# Editing a nanobody against a Geobacteraceae YPEB domain protein

A lysine near the very start of the target chain is the most distinctive residue of this site, since our nanobody meets it with an aromatic ring, hydrogen bonds and a like charge all at once. The target is a peptidase propeptide and YPEB domain protein from Geobacteraceae, possibly just one domain of it. Every structure here is computed, and whether an edit helps or hurts binding is a prediction that no measurement has checked.

The target sequence: MKPLTEEQAIEIARQAVDGTFSPDELARIEVSLEDNRYVVKFVLALPPLTVGSGFVQVTLDADSGAVLERLRDAD

The starting nanobody: EVQLVESGGGLVQAGGSLGLSCSASGLTSIIILSGWYRQAPGKQREFVARIFKSGKTDYADTVKGRFTISRDNAKNTVYLQMNSLKPEDTAVYYCSSLDNRGNEYWGQGTLVTVSS

Folding the sequences together gives this model.
């Protein structure tokens, strides 16, 4: 097997969450690889507050990029 | 219903070439990644090649320089050109596609036999 790179996983995740938040809300992207799964977390911060207002997270199969789980935590 | 159908498999002599295709039908979403995998009898399925919507490609080390993946977006078709075939390339070849919603699709496979 040839797992996806971190950059490829982020791009797949970005497309999978397209339209779920405004680009202006995105503060940062956190990514980790555990048990052959990428966990890509889009940390949100709504203007005018810069304190985090939630996140959108997807878990991807590291080999195929298939979305295995979606989570959203809003303040 | 989304269906992927592989074609082009068959018997070929070592050193020969063979072209596979994978046609998609029933799509209601955008394909962002397509790939080819293969499985020989008694072995685990292994990665062969993939192509991203951007056009970037990745290959397994065992096929680099011999196989070429490509895509025709107008036809929703992905191709695998296989050159300099070896008996070790004998397998059932499967295509897969990933859409922009994170859904994965697989074909039923096409058999490639490379005789020595």
């Amino acid at each position: 097997m040839k797992p996806l790179t971190e950059e490829q996983a982020i791009e797949i995740a970005r497309q999978a969450v397209d339209g779920t938040f405004s680009p202006d809300e995105l503060a940062r992207i956190e990514v980790s690889l555990e048990d052959n799964r990428y966990v890509v977390k889009f940390v949100l911060a709504l203007p005018p507050l810069t304190v985090g207002s939630g996140f959108v997270q997807v878990t991807l199969d590291a080999d195929s990029g298939a979305v295995l789980e979606r989570l959203r935590d809003a303040d | 219903e989304v269906q992927l159908v592989e074609s082009g498999g068959g018997l070929v002599q070592a050193g020969g070439s063979l072209g596979l295709s994978c046609s998609a039908s029933g799509l209601t979403s955008i394909i962002i990644l397509s790939g080819w995998y293969r499985q020989a009898p008694g072995k685990q399925r292994e990665f062969v090649a993939r192509i991203f919507k951007s056009g970037k490609t990745d290959y397994a080390d065992t096929v680099k320089g011999r196989f070429t993946i490509s895509r025709d977006n107008a036809k929703n078709t992905v191709y695998l050109q296989m050159n300099s075939l070896k008996p070790e390339d004998t397998a059932v070849y499967y295509c897969s596609s990933l859409d922009n919603r994170g859904n994965e699709y697989w074909g039923q496979g096409t058999l490639v036999t490379v005789s020595s």

Numbering runs straight along each chain and follows no antibody scheme.

That lysine is target K2, in a loop running from M1 to L4. The binder's framework residues Y37 and F47 rest against this loop, and its K64 lies near K2. The binder's CDR2 reaches the same loop and target Q8, while CDR1 meets the helix at target I12 and Q15. CDR3 follows the target loop from G65 to V67 and extends to R70 on a strand.

Each mutant is compared with the parent sequence, meaning the best design so far. All edits are in the binder.

## 1. N100S

N100S gives a better predicted binder. This CDR3 asparagine only grazes target Q15 and A16, and serine does the same, so the contacts do not explain the gain. A smaller polar side chain may sit more easily beside the helix. The mutant becomes the parent sequence.

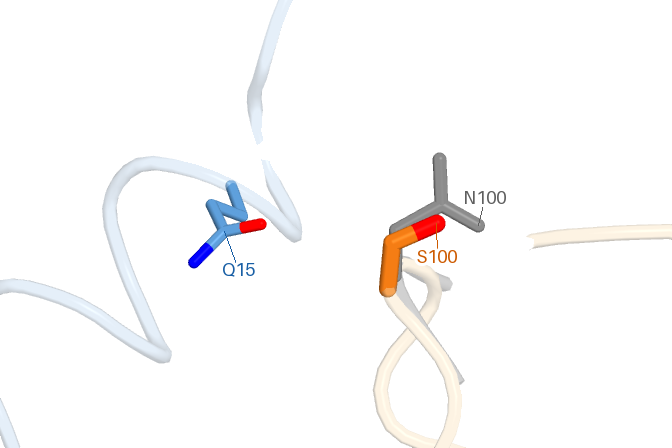
N100S beside target Q15, with the old side chain gray, the new one orange and the target's residues blue. In every panel, a dashed line is a polar contact in that particular model; only those that persist from model to model count as bonds in the text.

## 2. S100R

With S100R, the modelled interface deteriorates sharply. Arginine presses against target Q15, where serine made only glancing contact. Elsewhere, binder Y59 regains the backbone hydrogen bond to target K2 seen at the start, but binder F47 loses target M1. The long side chain may nudge the whole nanobody out of position, so we keep serine.

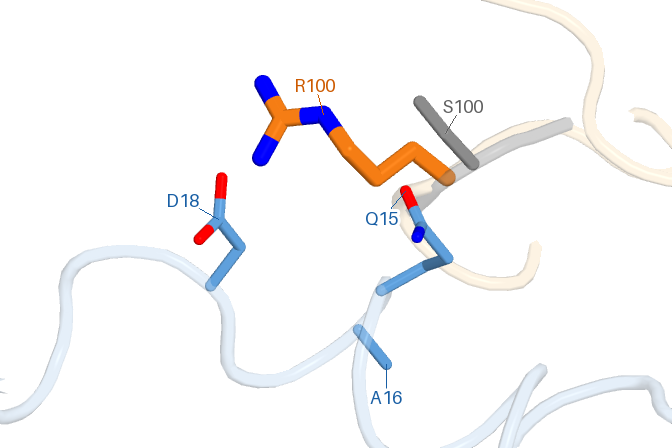
S100R with target Q15, A16 and D18.

## 3. K56R and G102W

Together, K56R and G102W are strongly disfavored by the calculation. In the parent, K56 in CDR2 brushes target Q8, and G102 in CDR3 makes a backbone-to-backbone hydrogen bond with target V67. The mutant has no reliable placement on the target. Tryptophan could crowd such a close approach of two backbones, but this pair cannot separate the edits, and both are dropped.

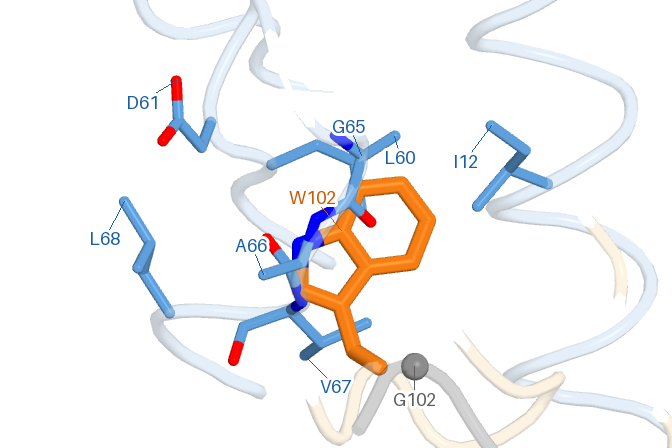
G102W laid onto the parent's pose, near target I12, G65, A66 and V67.

## 4. R50L

R50L makes a far poorer predicted binder. The CDR2 arginine hydrogen-bonds to the backbone of target K2, P3 and D63, tying two target loops together. Leucine is shorter and its side chain cannot donate hydrogen bonds, which probably explains why no dependable complex emerges. Arginine stays.

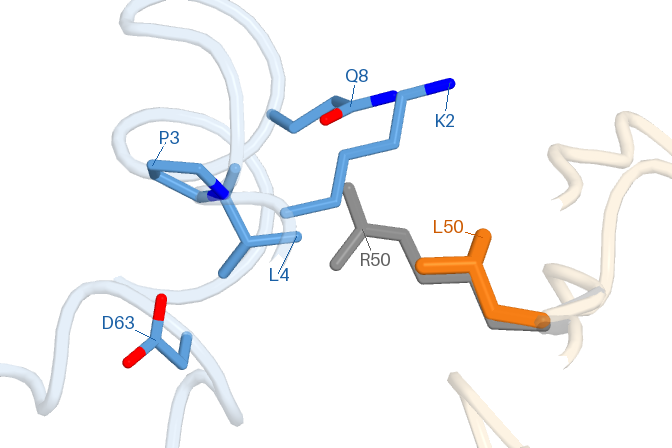
R50L laid onto the parent's pose, with target K2, P3, L4 and D63.

## 5. F52I and L98Y

When F52I is combined with L98Y, the modelled interface deteriorates badly. Binder F52 in CDR2 normally lies against target L4 and Q8, and binder L98 in CDR3 fits among target I12, G65 and A66. One edit removes a flat ring and the other adds a bulky one with a hydroxyl. Either could be why the binding position becomes uncertain, and neither is kept.

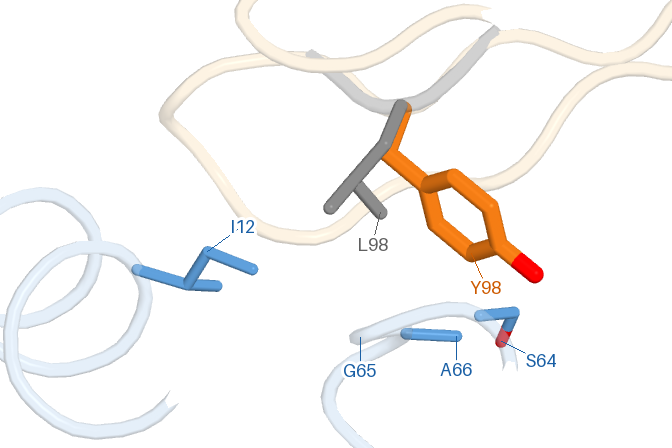
L98Y laid onto the parent's pose, with target I12, S64, G65 and A66.

## 6. F52H

The calculation strongly disfavors F52H. Histidine keeps a flat ring where phenylalanine covered target L4 and Q8, but that ring is smaller and more polar, and the mutant finds no convincing pose. A ring alone seems insufficient next to the target's oily leucine. The parent sequence is unchanged.

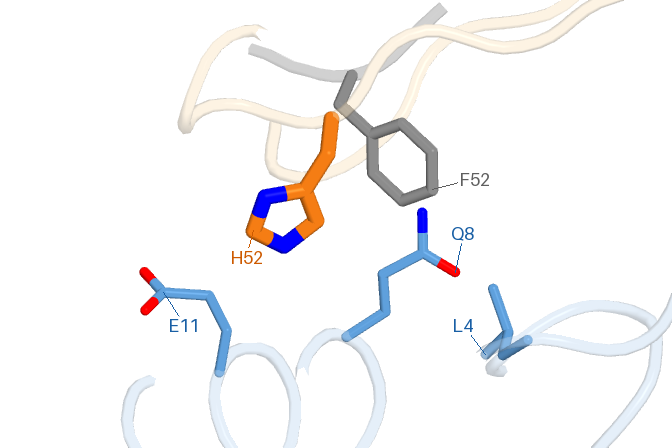
F52H with target L4, Q8 and E11.

## 7. F52L

F52L yields a much poorer predicted binder. Leucine keeps the hydrophobic character but gives up the broad face that met target L4 and Q8, and the complex cannot be placed with confidence. Taken with histidine, this suggests that the spot needs a side chain both flat and nonpolar. We retain phenylalanine.

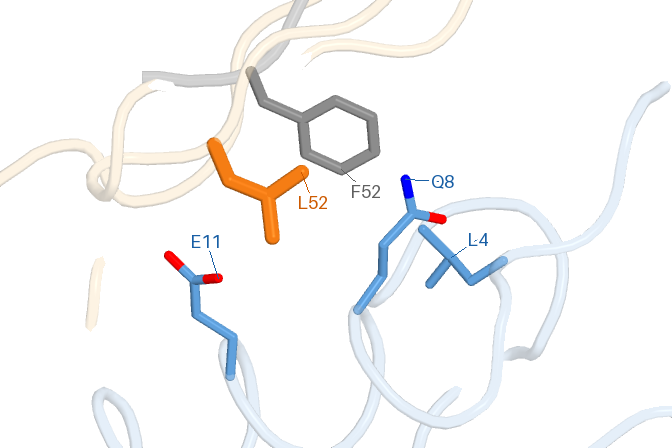
F52L with target L4, Q8 and E11.

## 8. R101N and E104V

The CDR3 pair R101N and E104V is disfavored by the calculation. Asparagine preserves the hydrogen bond from the binder's backbone to target R70, and valine touches target A66 as glutamate did. However, binder L98 loses its own contact with A66. That hints at a small shift of CDR3, which we cannot assign to either edit. Both are set aside.

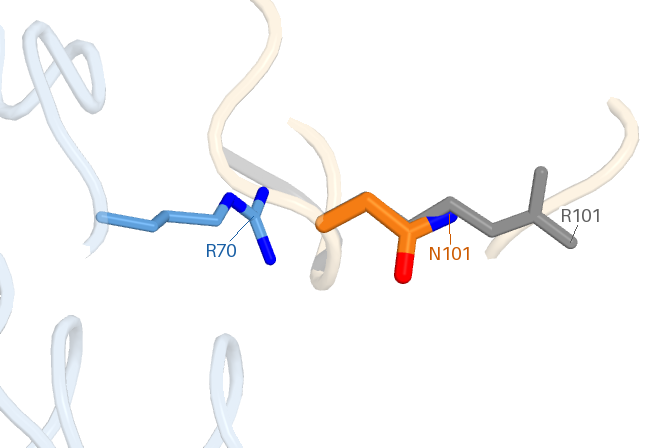
R101N beside target R70.

## 9. I32L

Under I32L, the modelled interface deteriorates. Both side chains at this CDR1 position rest on target I12 and Q15, yet with leucine, binder F47 loses target M1 across the interface. The two isomers branch at different carbons, and perhaps that tilts the nanobody on the helix. Isoleucine remains.

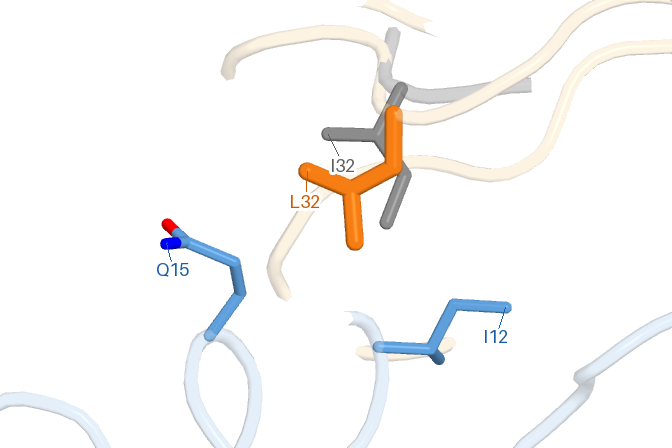
I32L against target I12 and Q15.

## 10. L33G

L33G is heavily disfavored by the calculation. This CDR1 leucine has only light contact with target L4 and S64, yet without it there is no trustworthy pose. So little contact hardly explains so large a loss. Leucine may support neighboring binder side chains, or glycine may loosen the backbone. The edit is discarded.

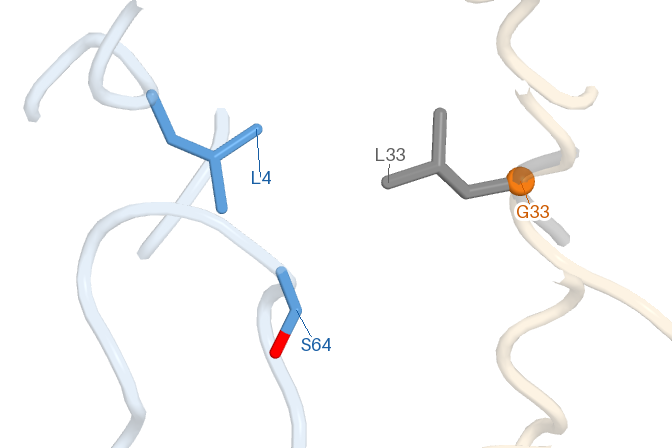
L33G laid onto the parent's pose, with target L4 and S64.

## 11. I30P and E104L

With I30P and E104L, the modelled interface improves. Position 30 in CDR1 has no lasting target contact before or after, though proline could stiffen the loop. In CDR3, glutamate touched target A66, and leucine covers both S64 and A66.

An uncharged side chain plausibly suits those small residues. Still, valine here was part of a disfavored pair, and nothing isolates leucine from proline. Both edits enter the parent sequence.

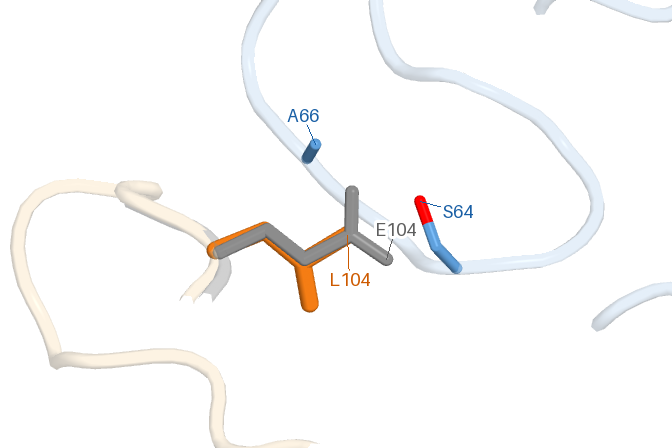
E104L against target S64 and A66.

## 12. L98F and G102K

Pairing L98F with G102K produces a far poorer predicted binder. Both edits enlarge CDR3 where it runs close to the target, with L98 against target I12, G65 and A66, and G102 bonded to the backbone of target V67. The mutant settles into no clear arrangement. Crowding at either position could account for this, and neither edit goes forward.

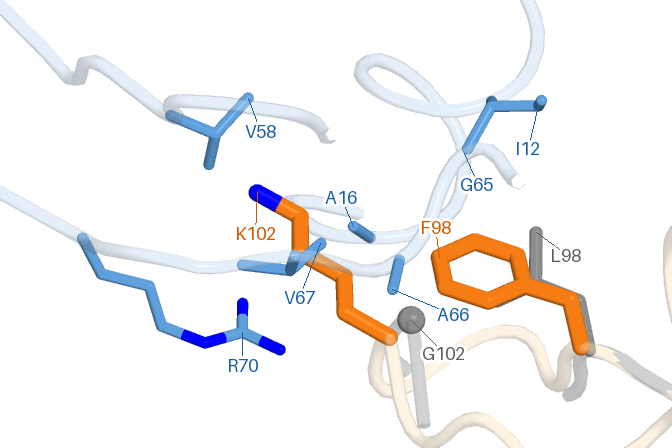
L98F and G102K laid onto the parent's pose, near target I12, A16, G65, A66 and V67.

## 13. I32E

The modelled interface deteriorates severely with I32E. Isoleucine's packing on target I12 and Q15 disappears, and the new glutamate sits close to target E11. We have traded a hydrophobic contact for a likely repulsion between negative charges. Since leucine also fell short, both shape and chemistry appear to matter, and isoleucine is kept.

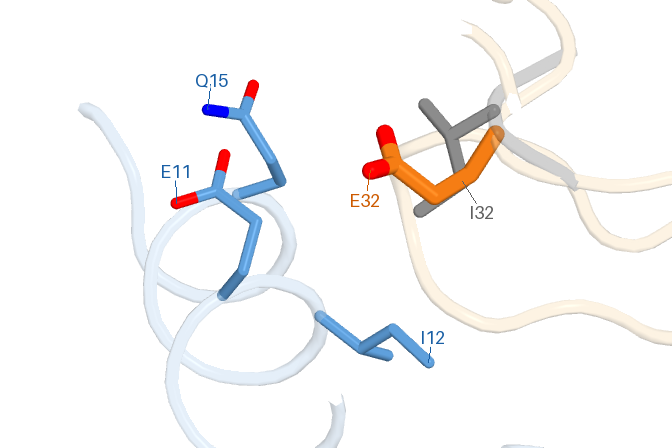
I32E with target E11, I12 and Q15.

## 14. K56S

K56S is favored by the calculation. In this parent, the CDR2 lysine has no steady contact with the target, and serine has none either. Nearby, binder Y59 recovers its backbone hydrogen bond to target K2. That bond comes and goes between designs, so it is a weak explanation, and any benefit is probably indirect. Serine joins the parent sequence.

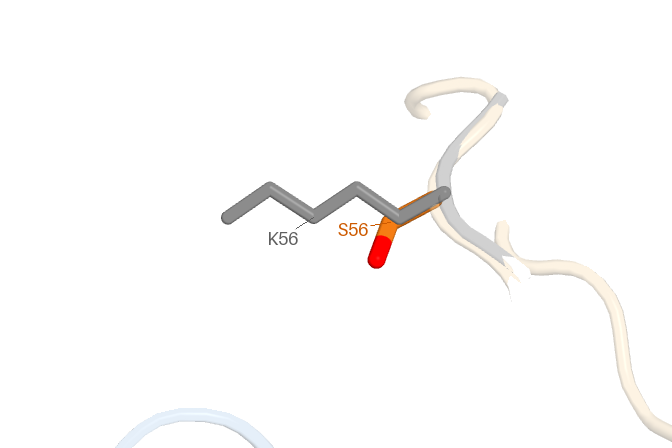
K56S, with no target residue close enough to be drawn.

## 15. S100R and G102P

S100R with G102P gives a much poorer predicted binder. In the parent, these CDR3 positions make backbone-to-backbone hydrogen bonds, S100 with target A16 and G102 with target V67. The mutant lacks a credible pose. Proline has no backbone NH to donate and restricts the loop, but arginine was already costly alone, so proline's share is unknown. Both are rejected.

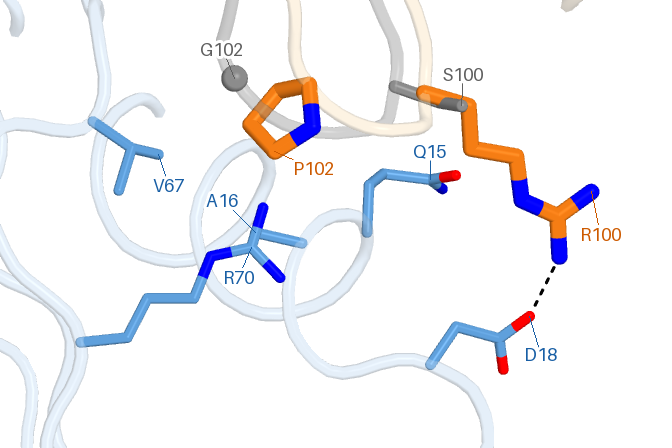
S100R and G102P with target Q15, A16, D18, V67 and R70.

## 16. G102V

The calculation disfavors G102V by a wide margin. Glycine's backbone pairs with that of target V67, and with valine the nanobody has no well-defined position. Here the loss belongs to position 102 alone. The loop probably needs glycine's small size or its unusual backbone angles, which also fits the mutants carrying tryptophan, lysine and proline. Glycine stays.

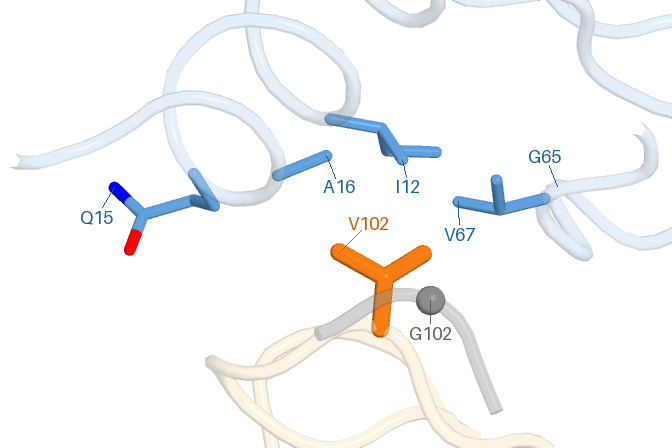
G102V near target I12, Q15, A16, G65 and V67.

## What this target wants

The best design overall is mutant 14, which carries I30P, K56S, N100S and E104L. It is a far better predicted binder than the start, and its interface is modelled with confidence.

Its sequence: EVQLVESGGGLVQAGGSLGLSCSASGLTSPIILSGWYRQAPGKQREFVARIFKSGSTDYADTVKGRFTISRDNAKNTVYLQMNSLKPEDTAVYYCSSLDSRGNLYWGQGTLVTVSS

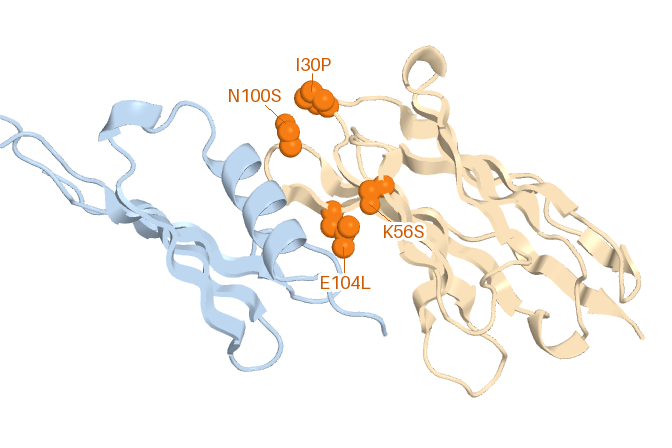
The whole final complex, with the target pale blue, the binder pale orange and the side chains that differ from the start as orange spheres.

At the start of the target chain, the predictions favor binder R50 for bonding to the backbone of target K2, P3 and D63, and the flat, nonpolar F52 over target L4 and Q8. Binder Y37, F47, D58 and Y59 complete this side, though none is tested by an edit.

Along the helix and the neighboring loop, they favor isoleucine at binder position 32 against target I12 and Q15, with L33 kept beside it. CDR3 does best with a small serine at 100 and glycine at 102, and its backbone bonds to target A16, V67 and R70. Leucine at 98 fills the space by target I12, G65 and A66, although its aromatic replacements appear only in pairs. Leucine at 104 is favored together with proline at 30, and serine is preferred to lysine at 56.

The predictions argue against negative charge near target E11, a long side chain at binder position 100, added bulk at 102, and trimming R50, F52 or L33.